Q: The target is a DUF385 domain-containing protein from Nocardia stercoris.

Target sequence: MRIQRAANWVVTRLLRSPLAGGPGRSLILLHVVGRKSGKKYDVPVAYVRDGDELVIGSPFGWMRNLRTGEPLAVHYLGRPHTADVVVHTAADAVAADYTVICRGNKQFASFNNIRLDATGNPDTGDLRAAWELGARSARLRIR

Starting nanobody, numbered sequentially along the chain: DVQLVESGGGLVQPGGSLRLSCAASESLARIYALAWYRQGPGEQRELVAVIFSFGFTMYADSVKGRFTISRDNAKNMVYLLMSNLRPEDTAVYYCNRGDDTPWGQGTQVTVSS

Here is the predicted structure of the unmutated complex.
């Protein structure tokens, strides 16, 4: 997993504040522990709320450190929490989660090359392509 | 690894505008975060704007309200639109994603009357 200095710069500025105002309201900070290295990484990600769960998705390698049933330390709305995690890797489950995310965040859809129809539903082919390029998802329940 | 090439710098008067471009060798969907940095004469390189793959942006206080970072996935381009430029914005500007990516040559922005 690569460490990206730009992400760390955002982390240090966000940890102090519930700030997220505007676009940042749907931002959660994950405190991921690297599976191979044991090192801690602070990963800012966008989420969409679905009932009691926060839905996240990413094609990046840090996702592989999340495990269903292993609690995850997070900063949510500026405060430290523990989240219960369910990880999805199967194509149908990832497509279902990405549909929730894309309907709630058009910019996420655009930046992940997922077209939306007139009613806001993501293109099925683009969802499959994203999964084939590594897209995975997780659902977080904040304790 | 991704290669990132900066362009669009130049000489501009105070109050002017420029748009810098960062061309990526890979799809932007494969880049988690990409940022613009700058380094003035005798100064350390500083981050000025960042954009994430999920659309979140953030700016250094010194440029907030004047600079806008954006991206165009179809063109594999990230931009920095700089408005209301000041002499202290004079620097070589670089785009990069962090520790693992070599720095490019950068693009010079010179703001002088």
């Amino acid at each position: 997993m690569r460490i990206q200095r730009a992400a760390n710069w955002v982390v240090t500025r966000l940890l102090r504040s519930p700030l997220a105002g505007g676009p940042g309201r749907s931002l959660i900070l994950l405190h991921v522990v690297g599976r191979k290295s044991g090192k801690k990484y602070d990963v800012p990600v966008a989420y969409v709320r679905d009932g009691d769960e926060l839905v996240i998705g990413s094609p990046f390698g840090w996702m592989r450190n999340l495990r269903t049933g292993e609690p995850l330390a997070v900063h949510y709305l500026g405060r430290p929490h523990t989240a219960d995690v369910v990880v999805h890797t199967a194509a149908d489950a990832v497509a279902a989660d990405y549909t929730v995310i894309c309907r709630g965040n058009k910019q996420f859809a655009s930046f992940n090359n997922i077209r939306l129809d007139a009613t806001g539903n993501p293109d099925t082919g683009d969802l499959r392509a994203a999964w084939e390029l590594g897209a995975r998802s997780a659902r977080l329940r904040i304790r | 690894d991704v290669q990132l090439v900066e362009s669009g710098g130049g000489l501009v008067q105070p109050g002017g505008s420029l748009r810098l471009s960062c061309a990526a060798s890979e799809s932007l969907a494969r880049i988690y975060a990409l940022a613009w940095y700058r380094q003035g004469p005798g100064e350390q390189r500083e981050l000025v704007a960042v954009i994430f793959s999920f659309g979140f942006t953030m700016y250094a206080d010194s440029v907030k309200g004047r600079f806008t970072i954006s991206r165009d996935n179809a063109k594999n381009m990230v931009y920095l639109l700089m408005s209301n430029l000041r002499p202290e914005d004079t620097a070589v500007y670089y785009c990069n994603r962090g520790d693992d990516t070599p720095w490019g040559q950068g693009t010079q922005v010179t703001v002088s009357s």

All structures and binding changes here are computed predictions, and none has been confirmed by measurement.

How does Y32H/S53V rate in the predictions: helps, hurts, or neutral?

A: It hurts badly. In the starting binder, Y32 in CDR1 hydrogen-bonds to the backbone of target P44, and both it and S53 in CDR2 rest against target F60. Histidine shortens one side chain and valine removes the other's hydroxyl. The variant has no reliable pose, and the two effects cannot be separated.

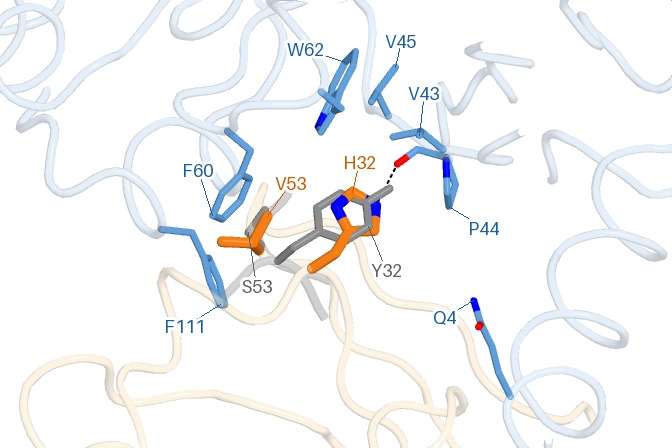
Y32H/S53V near target P44, F60 and F111, with old side chains gray, new ones orange and target residues blue. Each close-up shows one of several predicted models, with close polar atoms joined by dashes; the text goes by what most predictions agree on, which may be fewer bonds.

Q: Does Y32V alone make a better or a worse predicted binder?

A: A much worse one, with no dependable placement on the target. Valine has neither a hydroxyl to offer the backbone of target P44 nor a ring to lay against F60, which suggests that tyrosine's reach and chemistry matter here.

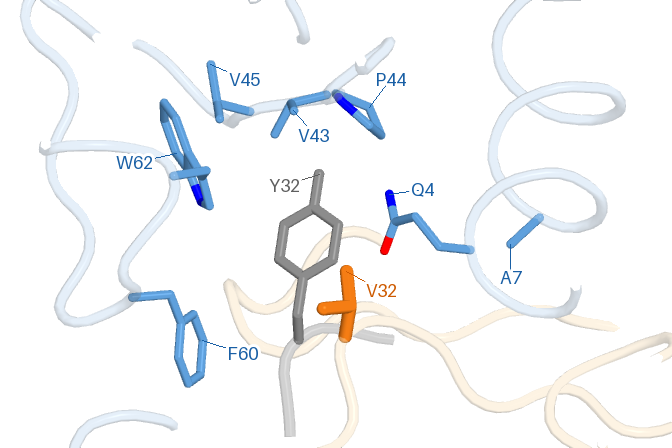
Y32V beside target V43, P44 and F60.

Q: Say whether V50D/F54L is expected to hurt or help binding.

A: It hurts greatly. In the binder's CDR2, V50 lies against target W9, while F54 spans target L27, P44, V45 and A46. Aspartate brings a charge to a nonpolar contact and leucine offers less surface than the ring. Either could explain why no convincing pose emerges.

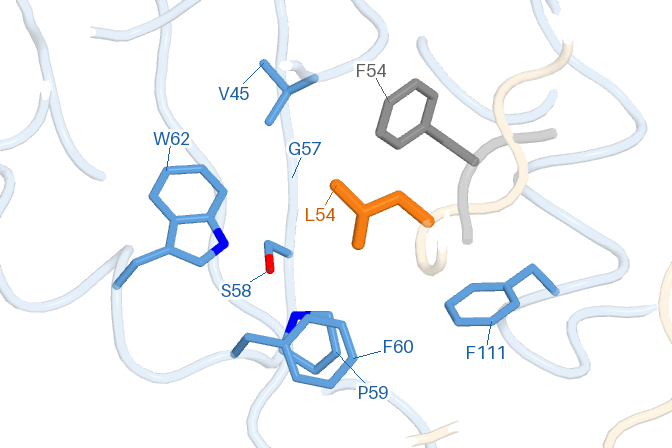
F54L with target V45, F60 and F111.

Q: Relative to the best design so far, would Y32G/D100L be expected to raise or lower binding?

A: Lower it sharply, most likely, and the pose becomes uncertain. Binder D100 in CDR3 has no steady contact to lose, whereas glycine at 32 removes the side chain that meets target P44 and F60. Given Y32V, I suspect the lost tyrosine, though D100L may contribute.

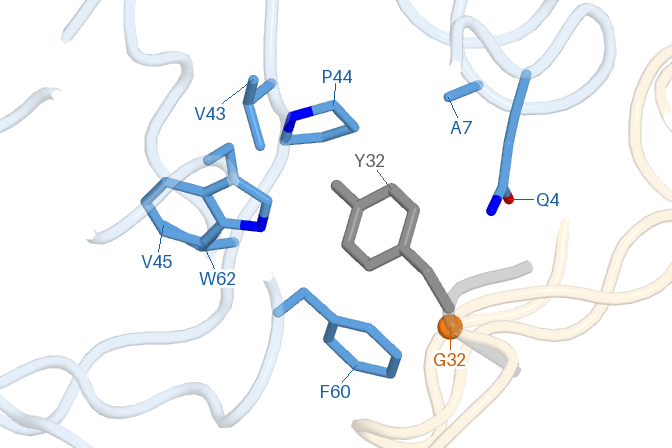
Y32G laid onto the earlier design's pose, near target P44 and F60.

Q: Should I expect A33D/S53A to boost binding?

A: No, expect a steep decline. Binder A33 in CDR1 only grazes target Q4 and A6, and aspartate adds bulk and charge there. Alanine at 53 strips the hydroxyl from a residue touching target F60. Without a trustworthy pose, the cause stays open.

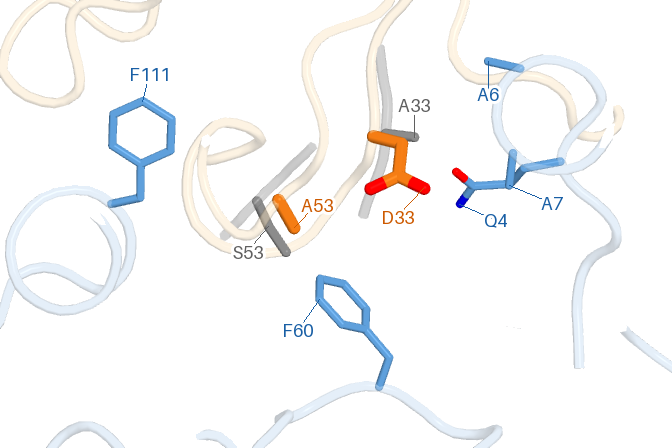
A33D/S53A laid onto the earlier design's pose, near target Q4, A6 and F60.

Q: Which direction does predicted affinity move with F52Y?

A: Far downward. The binder's F52, in CDR2, sits against target A7 and V10 on a helix and P44 on a strand, all nonpolar. Tyrosine adds just a hydroxyl, yet the complex no longer settles into a clear pose. That group probably lacks room or a hydrogen-bonding partner.

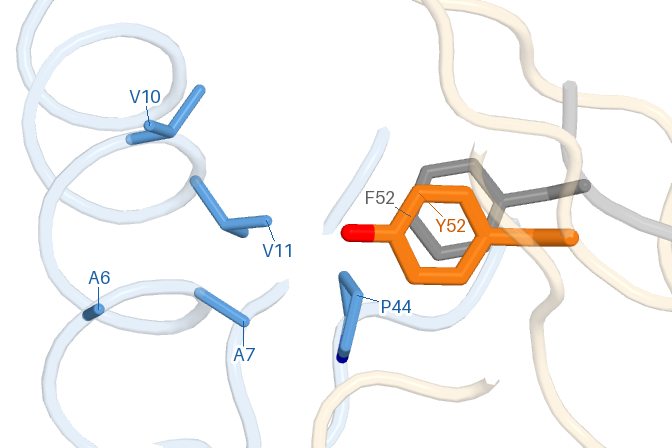
F52Y among target A7, V10 and P44.

Q: How would you rate the predicted effect of S53T?

A: It hurts a great deal. Threonine keeps the binder's hydroxyl beside target F60 but adds a methyl, and no credible pose results. Branching next to the backbone, shared with the earlier valine, may suit this loop poorly, though that would not explain the alanine variant.

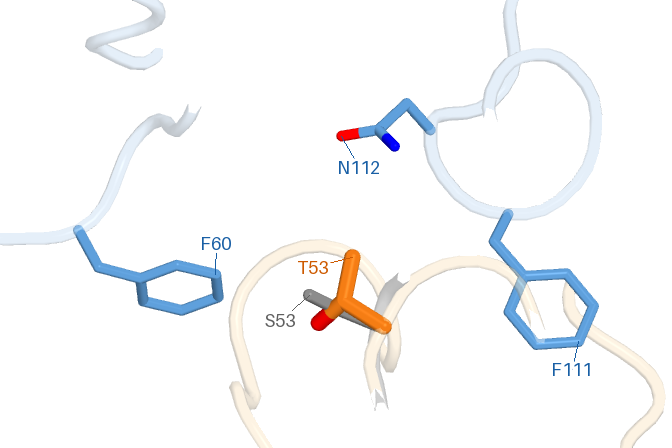
S53T laid onto the earlier design's pose, near target F60, F111 and N112.

Q: Is the binder predicted to be better or worse with A29L/G55F?

A: Far worse. Binder A29 in CDR1 brushes target P59, F60, F111 and N113, and G55 in CDR2 brushes target Q107 and F111. Both grow considerably, and the placement becomes unreliable. Crowding is plausible, as is loop strain from replacing glycine.

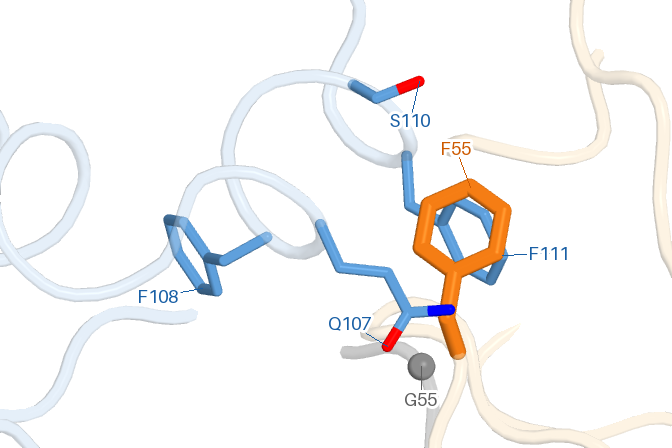
G55F laid onto the earlier design's pose, beside target Q107, F108 and F111.

Q: Would R30G/Y32F help or hurt in the predictions?

A: It hurts heavily and leaves the pose unresolved. Phenylalanine keeps the ring at binder position 32 but has no hydroxyl for the backbone of target P44. R30 in CDR1 only skims target F60 and L133, but glycine could loosen the loop, so the hydroxyl's role is not isolated.

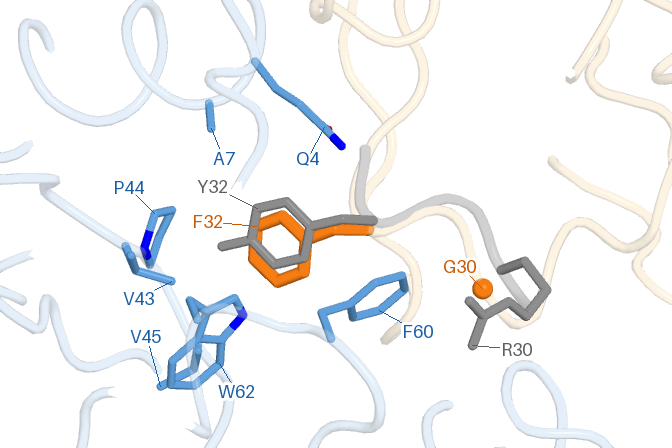
R30G/Y32F laid onto the earlier design's pose, near target P44 and F60.

Q: Would Y59I be expected to raise or lower binding?

A: Raise it, most likely. At the end of the binder's CDR2, isoleucine makes only glancing contact with target W9, as tyrosine did. The neighboring binder A60 now rests on W9, while binder N73 stops packing against target F111. A small shift toward W9 may be responsible, though the contacts do not fully explain the gain. Y59I is carried forward in the best design so far.

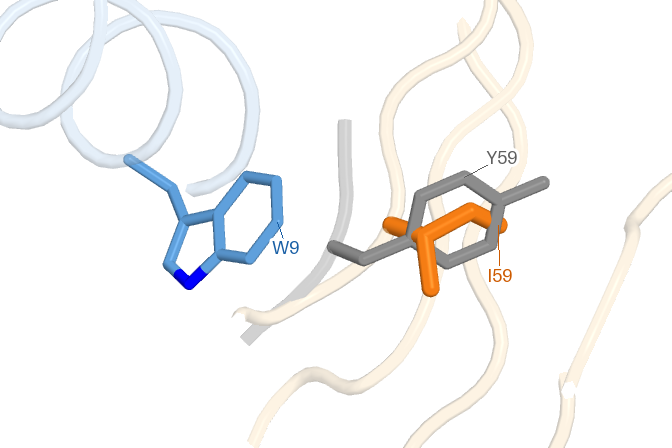
Y59I next to target W9.

Q: Should I expect a boost from adding S27N/F54V?

A: No, expect a large drop, with no well-defined pose. Binder S27 in CDR1 has only a faint contact with target N113, but F54 now covers target F108 as well as L27, P44, V45 and A46. Valine probably cannot fill that space, although S27N may share the blame.

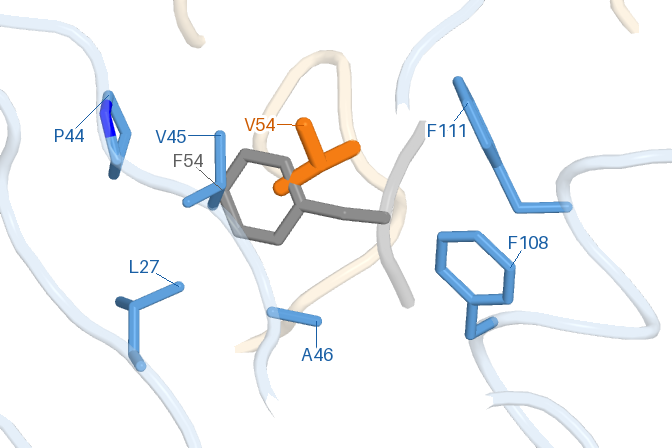
F54V among target L27, P44, V45, A46 and F108.

Q: Where does predicted affinity go with A29D/F56Y?

A: Steeply downward. Binder F56 in CDR2 meets target V10, L14 and L27, and tyrosine keeps only the two leucines. Aspartate at 29 puts a charge close to target F60 and F111. Binder Y37 also leaves target R5, and hydrogen bonds disappear between binder S53 and target N112 and between binder N73 and target S110. Added polarity near nonpolar surfaces may unsettle the fit.

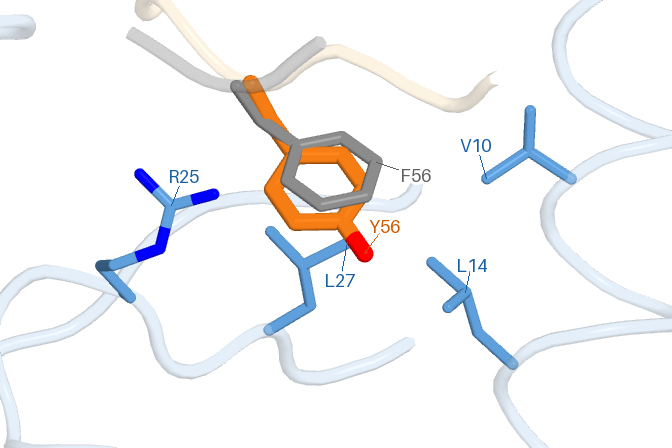
F56Y beside target V10, L14 and L27.

Q: Is S27D rated as helpful, harmful or neutral in the predictions?

A: Very harmful. The binder's serine just reaches target N113, and aspartate makes no steady contact. Farther away, binder S53 loses its backbone hydrogen bond to target N112, and binder D99 its salt bridge with target R5. The local contact is too slight to explain this, so the mutation may shift the loop or the whole binder.

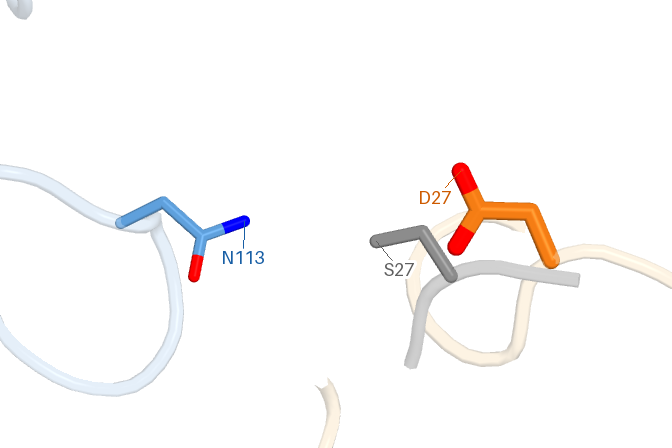
S27D near target N113.

Q: Does F56Y/D99Y give a better or a worse predicted binder?

A: A far worse one. Of the three target contacts at binder position 56, only L27 remains. Tyrosine at 99 in CDR3 touches target Q4 and R5 but cannot keep aspartate's salt bridge with R5. Binder Y32 gains target V43, but binder S53, F54 and N73 lose links to target N112, F108 and N113, respectively. F56Y has now accompanied two declines, though never alone.

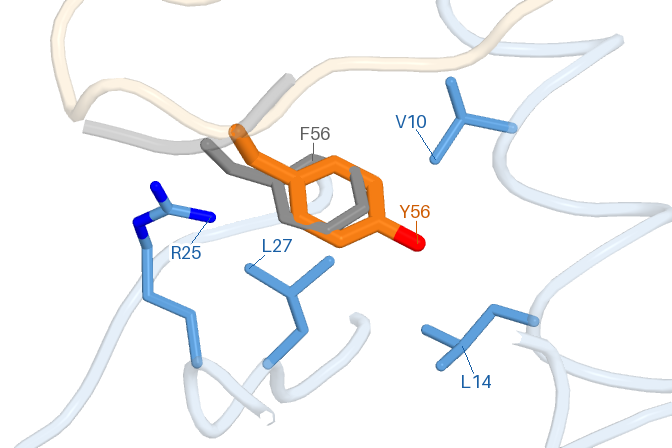
F56Y with target V10, L14, R25 and L27.

Q: Say whether R30Y/S53Y is expected to hurt or help binding.

A: It helps. Binder Y30 settles against target L133, which arginine only skimmed. Y53 keeps serine's contact with target F60 and its backbone hydrogen bond to N112, adds contacts with S58 and F108, and hydrogen-bonds to the backbone of target G57. Binder Y32 gains target V43 and binder N73 regains its packing against F111, while binder F56 loses V10.

Unlike alanine, valine or threonine, tyrosine at 53 seems long enough to reach new partners, though the credit belongs to the pair. Both mutations are kept.

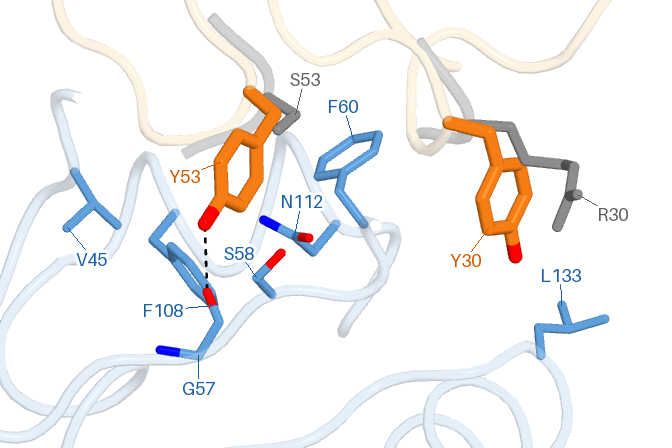
R30Y/S53Y with target G57, S58, F60, F108, N112 and L133.

Q: Which design is best overall?

A: The one carrying R30Y/S53Y/Y59I. It is predicted to bind far better than the start, and its modelled interface is confident.

Final sequence: DVQLVESGGGLVQPGGSLRLSCAASESLAYIYALAWYRQGPGEQRELVAVIFYFGFTMIADSVKGRFTISRDNAKNMVYLLMSNLRPEDTAVYYCNRGDDTPWGQGTQVTVSS

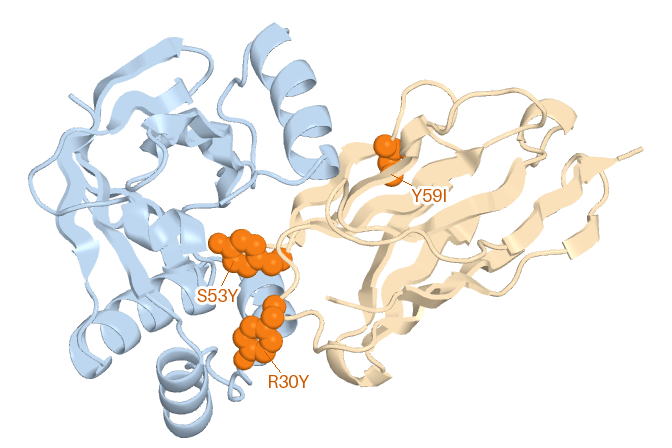
The whole final complex, target pale blue and binder pale orange, with side chains that differ from the start as orange spheres.

Q: What does this target want from a binder?

A: The predictions favor a largely aromatic, nonpolar face centered on CDR2. That means phenylalanine at binder 52 against target A7, V10 and P44, at 54 across target L27, P44 to A46 and F108, and at 56 against L27. Tyrosines at binder 32 and 53 combine ring contacts with hydrogen bonds to the target backbone, and one at 30 covers target L133.

Binder L47, V50, M58 and A60 supply nonpolar contacts to target W9, with isoleucine preferred over tyrosine at 59. Binder R71 and N73 hydrogen-bond to the backbone around target F111, and binder D100 pairs with target R2 in the final model.

The predictions argue most directly against valine at binder 32, tyrosine at 52, threonine at 53 and aspartate at 27. Shrinking F54, adding a hydroxyl at 56 and placing charges beside nonpolar patches also look unfavorable, though that evidence comes only from paired mutations.